The target is an RNA polymerase alpha subunit C-terminal domain-containing protein from Hyphomicrobiales.

Target sequence: MAMRLRRRALDQLLQGRHAYKGGRTLAQRARNLTTIATAYSWDELLAERGIGQVTALEVERWLALNGLQLRQVGIGPFRHG

Starting minibinder: MKIEITEFVQIAIDYWEELDRLPPDRRVSFLEEMLRTLESLSVENEEHKEEFIEEARQELERVRRRQQ

Predicted structure:
Amino acid sequence: MAMRLRRRALDQLLQGRHAYKGGRTLAQRARNLTTIATAYSWDELLAERGIGQVTALEVERWLALNGLQLRQVGIGPFRHG
Amino acid sequence: MKIEITEFVQIAIDYWEELDRLPPDRRVSFLEEMLRTLESLSVENEEHKEEFIEEARQELERVRRRQQ
């Protein structure tokens, strides 16, 4: 992971609804951020408090640089806008 | 002076990313320096600090074992 998320994105991934998927401890979650991030769909990510479209795009770009993407829900015309 | 836990977490993440770029023969000394730095930082939440210290200690032991 050569790229660095801004503090807002980092905070929400470590404390949000899928944080537990990175591990039991904050230290484990910090090491497994991509596992946490890929558990989110676009809509779920925007639903996290404090995550706006700019921050959600940052997470998406960061995942793409690591060869990953957000969880896909309903493949087809239901894309983030 | 105390730093926020988020700042501490970012410092730890930077260390983990740098470690991944190092050749294996540099990893023990790097992890030792990482531990010294993390231990020296005063943070708002010491319980979480100890979690990061333990994670780094486990990695150091793992790397040391591979180089024996």
């Amino acid at each position: 992971m050569a790229m660095r998320l801004r503090r807002r994105a980092l905070d929400q991934l470590l404390q949000g609804r899928h944080a537990y998927k990175g591990g039991r401890t904050l230290a484990q979650r910090a090491r497994n951020l991509t596992t946490i991030a890929t558990a989110y769909s676009w809509d779920e990510l925007l639903a996290e408090r404090g995550i706006g479209q700019v921050t959600a795009l940052e997470v998406e770009r960061w995942l793409a640089l690591n060869g990953l993407q957000l969880r896909q829900v309903g493949i087809g015309p239901f894309r983030h806008g | 002076m105390k730093i926020e836990i988020t700042e501490f977490v970012q410092i730890a993440i930077d260390y983990w990313e740098e470690l991944d770029r190092l050749p294996p023969d540099r990893r023990v000394s790097f992890l030792e320096e990482m531990l010294r730095t993390l231990e020296s930082l005063s943070v708002e939440n010491e319980e979480h600090k100890e979690e990061f210290i333990e994670e780094a200690r486990q990695e150091l032991e793992r790397v040391r074992r591979r180089q024996q």

Nothing here is measured: all structures and effects on binding are computed predictions.

## Round 1: positions 14 and 55

The binder changes D to N at position 14 and E to R at position 55. D14, in helix 1, forms a salt bridge with target R4, and E55, in helix 3, with target R31. Predicted affinity is far lower, and no reliable pose emerges. Removing both acids while adding a positive charge probably suits this arginine-rich surface poorly.

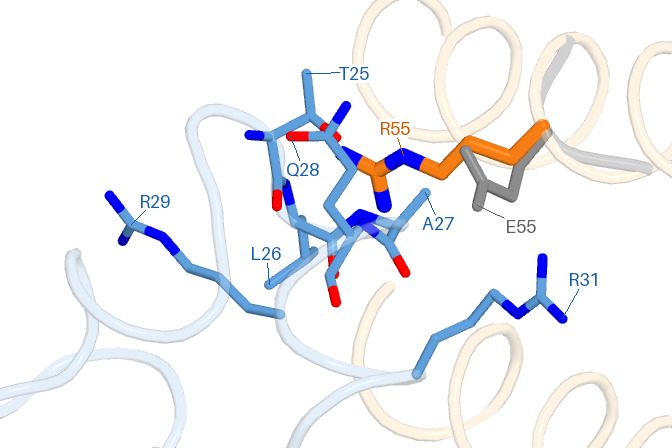
E55R laid onto the parent's pose near target A27 and R31, with the old side chain gray, the new orange and target residues blue. Each close-up shows one of several predicted models, with close polar atoms joined by dashes; the description keeps to bonds found in a majority of the models.

## Round 2: positions 4 and 52

E to W at position 4 replaces a loop residue paired with target R7, and F to I at position 52 replaces a helix 3 ring lying against target L26, A27 and A30. The variant ranks lower. W4 finds no lasting partner and I52 reaches only A27, suggesting that isoleucine underfills the ring's site.

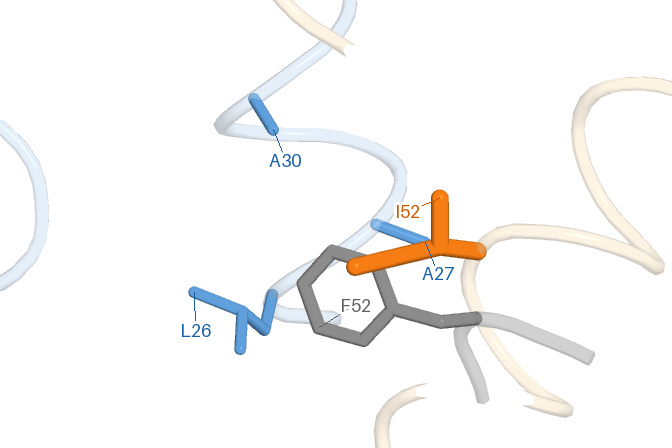
F52I with target L26, A27 and A30.

## Round 3: positions 17, 52 and 55

This round combines E to I at position 17, F to L at 52 and E to P at 55. E17 grazes the target's first three residues, F52 covers its L26 patch, and E55 pairs with its R31. The substitutions are predicted to destabilize the complex severely. No dependable pose remains, perhaps because proline distorts helix 3 while the ring is lost.

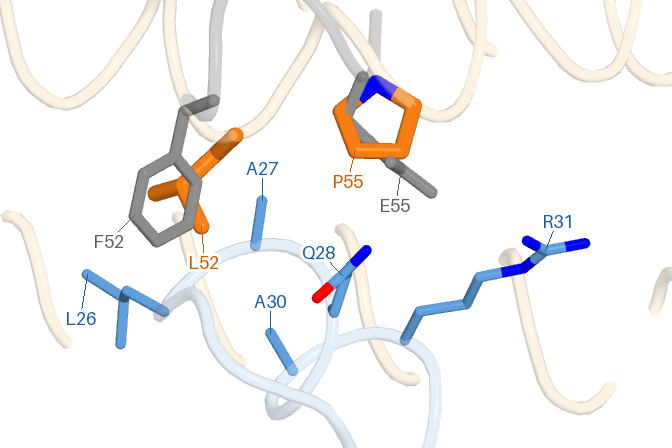
F52L and E55P with target L26, A27, A30 and R31.

## Round 4: positions 14 and 51

D to K at position 14 reverses the charge facing target R4. E to Q at position 51 neutralizes a residue that touches target T25 and hydrogen-bonds to the L26 backbone. Predicted affinity is lower. The binder shifts, Q51 rests on target L26, and several contacts with target R4 and R7 disappear. Repulsion of K14 may contribute.

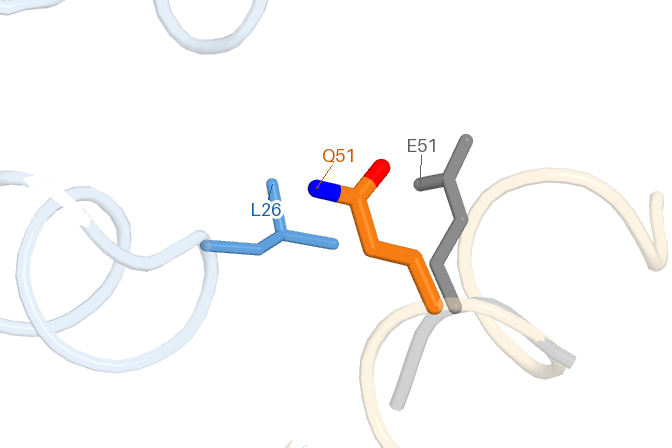
E51Q beside target L26, with the old binder laid onto the new pose.

## Round 5: positions 13 and 42

I to V at position 13 shortens a helix 1 side chain touching target L10 and A30, while S to R at position 42 alters a loop with no regular target contact. The design ranks higher and becomes the parent sequence. V13 meets target A30 and L33, and R42 stays unengaged. Binder Q10 gains target L10 and E17 hydrogen-bonds to target W62, although E55 loses R31. A small reseating of helix 1 may explain the gain.

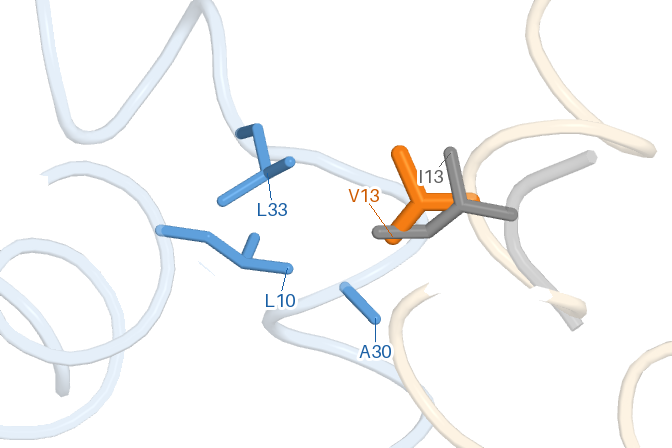
I13V with target L10, A30 and L33.

## Round 6: positions 14 and 17

The substitutions are D to S at position 14, which pairs with target R4, and E to L at position 17, which hydrogen-bonds to target W62. Together they are predicted to stabilize the complex, and both are carried forward. S14 only brushes R4, so that salt bridge is dispensable here. L17 lies against target W62 and N66, plausibly giving the tryptophan a better, nonpolar neighbor, and binder E59 pairs with target R31.

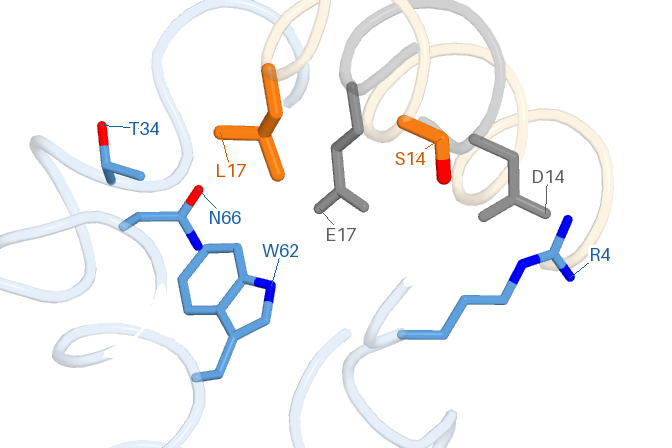
E17L and D14S with target R4, W62 and N66.

## Round 7: positions 9 and 55

V to R at position 9 replaces a helix 1 contact with target L10 and L26, and E to D at position 55 shortens a residue now touching target A27. The variant ranks far lower and cannot be placed with confidence. Putting a charge between two leucines is a likely cost.

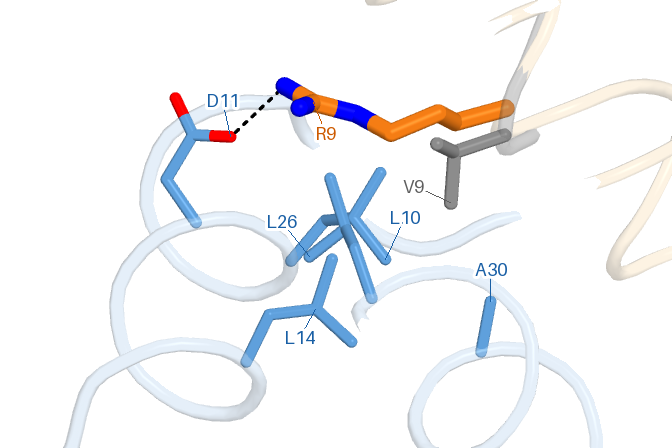
V9R with target L10, D11, L14 and L26.

## Round 8: positions 10, 14 and 17

Helix 1 takes Q to W at position 10, S to G at 14 and L to E at 17. Q10 touches target R4 and L10 and hydrogen-bonds to the L5 backbone; S14 skims target R4, and L17 covers W62 and N66. Predicted affinity is much lower. W10 keeps the hydrogen bond and reaches further, but E17 turns to target M1. Losing the leucine's packing and adding a helix-weakening glycine may outweigh the extra contact.

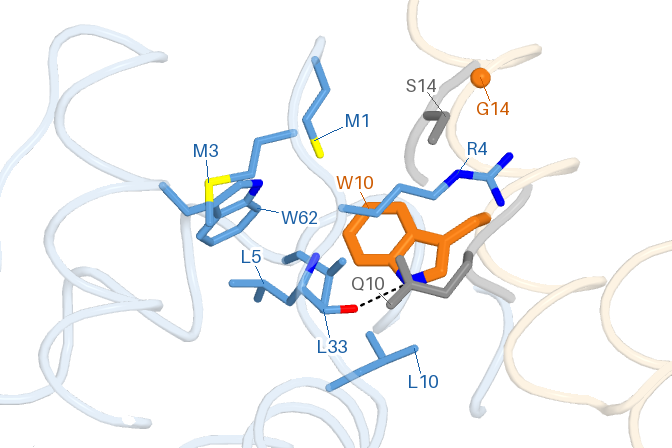
Q10W and S14G with target M1, R4, L5, L10 and L33.

## Round 9: positions 10 and 55

Q to L at position 10 replaces the amide bonded to the target's L5 backbone, and E to Y at position 55 puts a ring beside target A27. The pair is predicted to destabilize the complex. The leucine touches target L5, R7 and L10 without that bond. Y55 spreads over target A27, Q28 and R31, while binder E59 loses its R31 salt bridge. Either polar loss could matter.

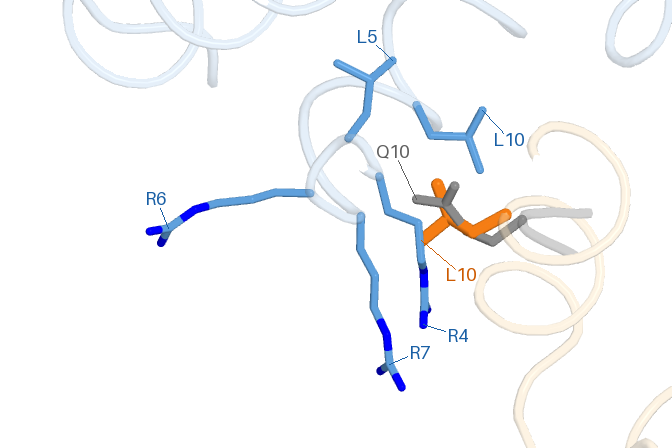
Q10L with target R4, L5, R7 and L10.

## Round 10: positions 10, 51 and 52

Next come Q to K at position 10, E to R at 51 and F to A at 52, whose original residues meet target L5, T25 and the L26 patch, respectively. This design ranks far lower, with no trustworthy pose. It probably suffers from both the missing ring and added positive charge.

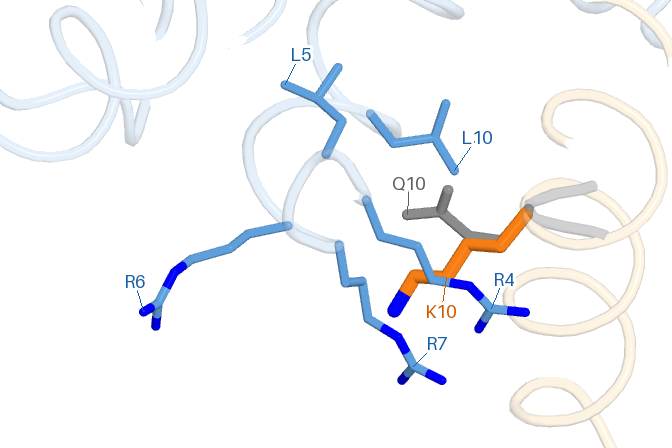
Q10K laid onto the parent's pose, near target R4, L5, R7 and L10.

## Round 11: positions 4 and 7

E to A at position 4 and E to N at position 7 remove the acids paired with target R7 and R4, respectively. Predicted affinity is essentially unchanged, and the parent sequence stays. Neither new residue holds a contact, so these salt bridges seem to contribute little, perhaps because water competes for them.

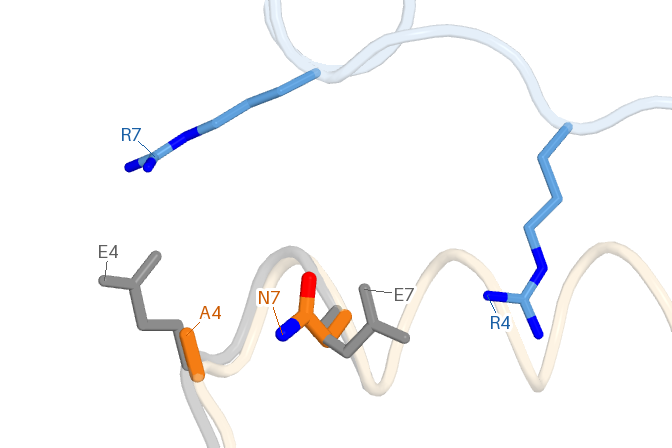
E7N and E4A with target R4 and R7.

## Round 12: positions 52 and 55

F to Y at position 52 adds a hydroxyl to the ring on target L26, A27 and A30, and E to V at position 55 changes another neighbor of A27. The variant ranks about level with the parent sequence, which is retained. Y52 keeps all three partners and V55 adds target R31, but binder I5, V9 and H48 lose target L26. Gains and losses may cancel.

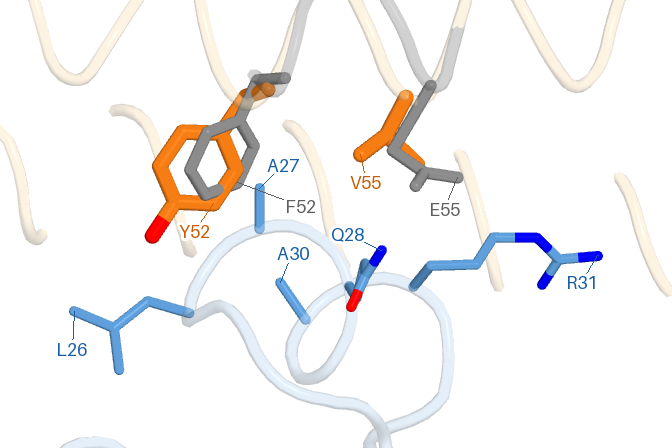
F52Y and E55V with target L26, A27, A30 and R31.

## Round 13: positions 6, 51 and 52

The binder takes T to S at position 6, E to P at 51 and F to N at 52. The old residues touch target R7, T25 and the L26 patch, respectively. Predicted affinity is far lower, and the pose is uncertain. Proline may disrupt helix 3, and asparagine is a poor match for a nonpolar patch.

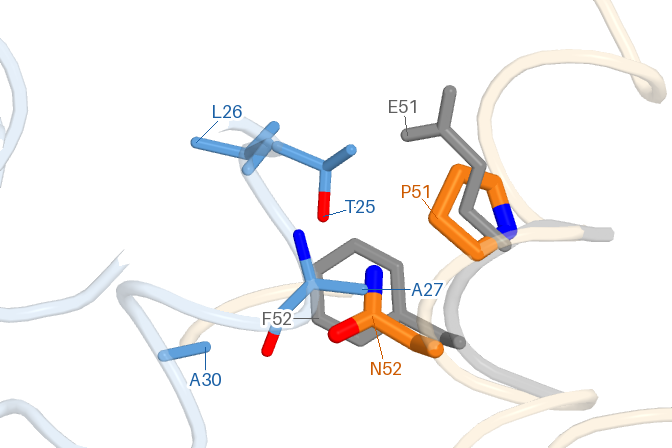
F52N and E51P laid onto the parent's pose, with target T25, L26, A27 and A30.

## Round 14: positions 13, 48 and 55

V to I at position 13 restores the starting residue against target A30 and L33. In helix 3, H to I at position 48 and E to V at 55 alter contacts with target L26 and A27, respectively. Predicted affinity is higher, making this the parent sequence. I13 adds target L10, I48 keeps L26, and V55 touches A27 and R31. Fuller nonpolar packing is a plausible cause, though no single substitution can be credited.

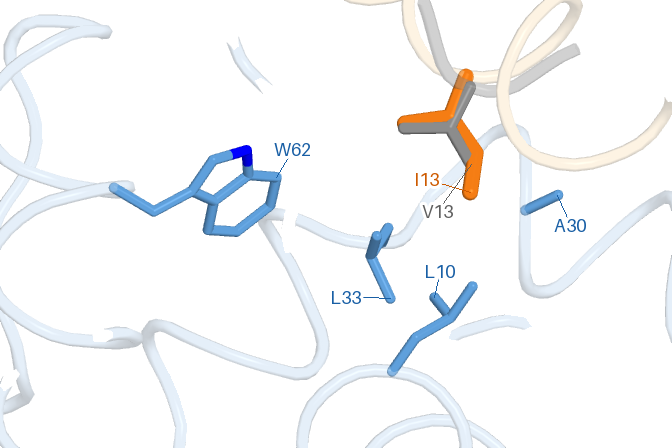
V13I with target L10, A30 and L33.

## Round 15: positions 9 and 17

V to Y at position 9 enlarges a residue now just grazing target L10 and L26, and L to F at position 17 enlarges the one on target W62 and N66. The rings are predicted to destabilize the complex greatly. Y9 reaches target L14 and hydrogen-bonds to D11, and F17 adds target L65, but binder R21 loses its hydrogen bond to target N66. Contacts alone hardly explain so large a drop.

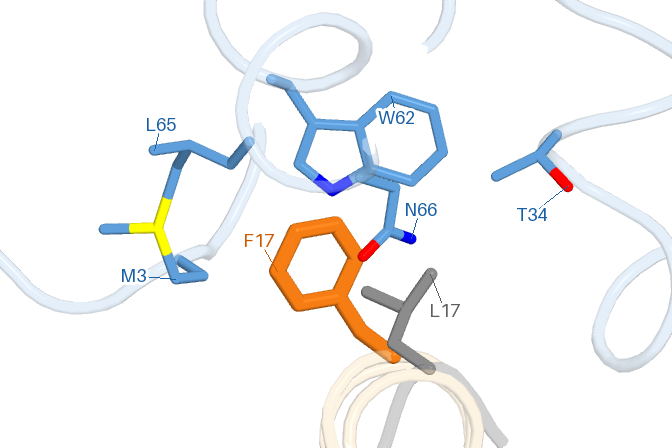
L17F with target W62, L65 and N66.

## Round 16: positions 11 and 51

I to F at position 11 and E to R at position 51 change marginal contacts, the first with target R4 and the second with T25 and A27. The design ranks much lower. The pose shifts, F11 has no stable partner, R51 only skims A27, and binder R21 loses target N66. Added positive charge may be responsible, but the contacts leave this open.

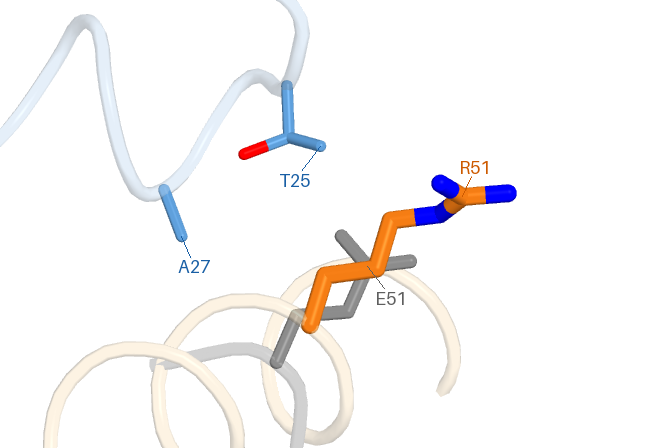
E51R with target T25 and A27.

## Round 17: positions 6 and 55

T to D at position 6 alters a faint contact with target R7, and V to W at position 55 enlarges the residue on target A27 and R31. Predicted affinity is lower. D6 forms a salt bridge with R7, while W55 trades A27 for Q28, perhaps being too bulky for valine's seat.

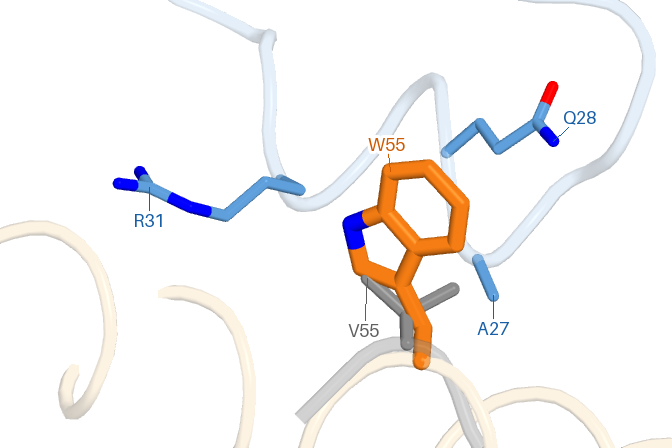
V55W with target A27, Q28 and R31.

## What the predictions favor

The best design comes from round 14 and ranks far higher than the start, with a confidently predicted interface. It differs by D to S at position 14, E to L at 17, S to R at 42, H to I at 48 and E to V at 55.

Final sequence: MKIEITEFVQIAISYWLELDRLPPDRRVSFLEEMLRTLESLRVENEEIKEEFIEVARQELERVRRRQQ

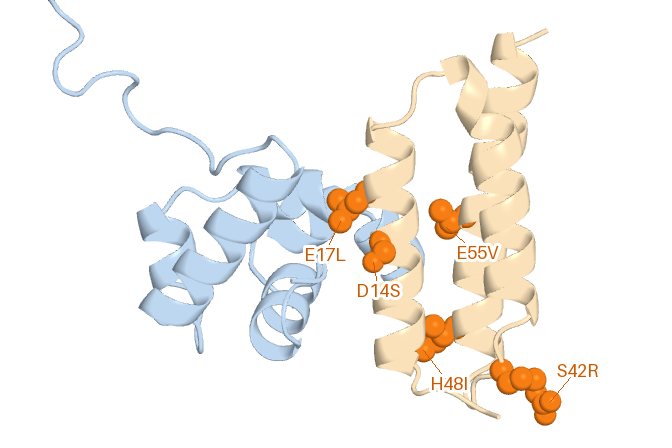
The final complex, with the target pale blue, the binder pale orange and side chains that differ from the start as orange spheres.

The predictions favor a nonpolar center carried by two binder helices. Helix 1 supplies a branched aliphatic residue at 13 for target L10, A30 and L33, leucine at 17 for target W62 and N66, and glutamine at 10 for the target's L5 backbone. Helix 3 supplies an aromatic ring at 52 for target L26, A27 and A30, flanked by compact nonpolar residues at 48 and 55. Around this center, binder W16, D20 and E59 meet target R31, and binder R21 hydrogen-bonds to target N66. The salt bridges from positions 4, 7 and 14 appear expendable.

Since substitutions always come in groups, what to avoid is inferred: positive charge at binder positions 9, 10, 14, 51 and 55, proline in helix 3, loss of the ring at 52, and bulky rings at 9, 10, 17 and 55.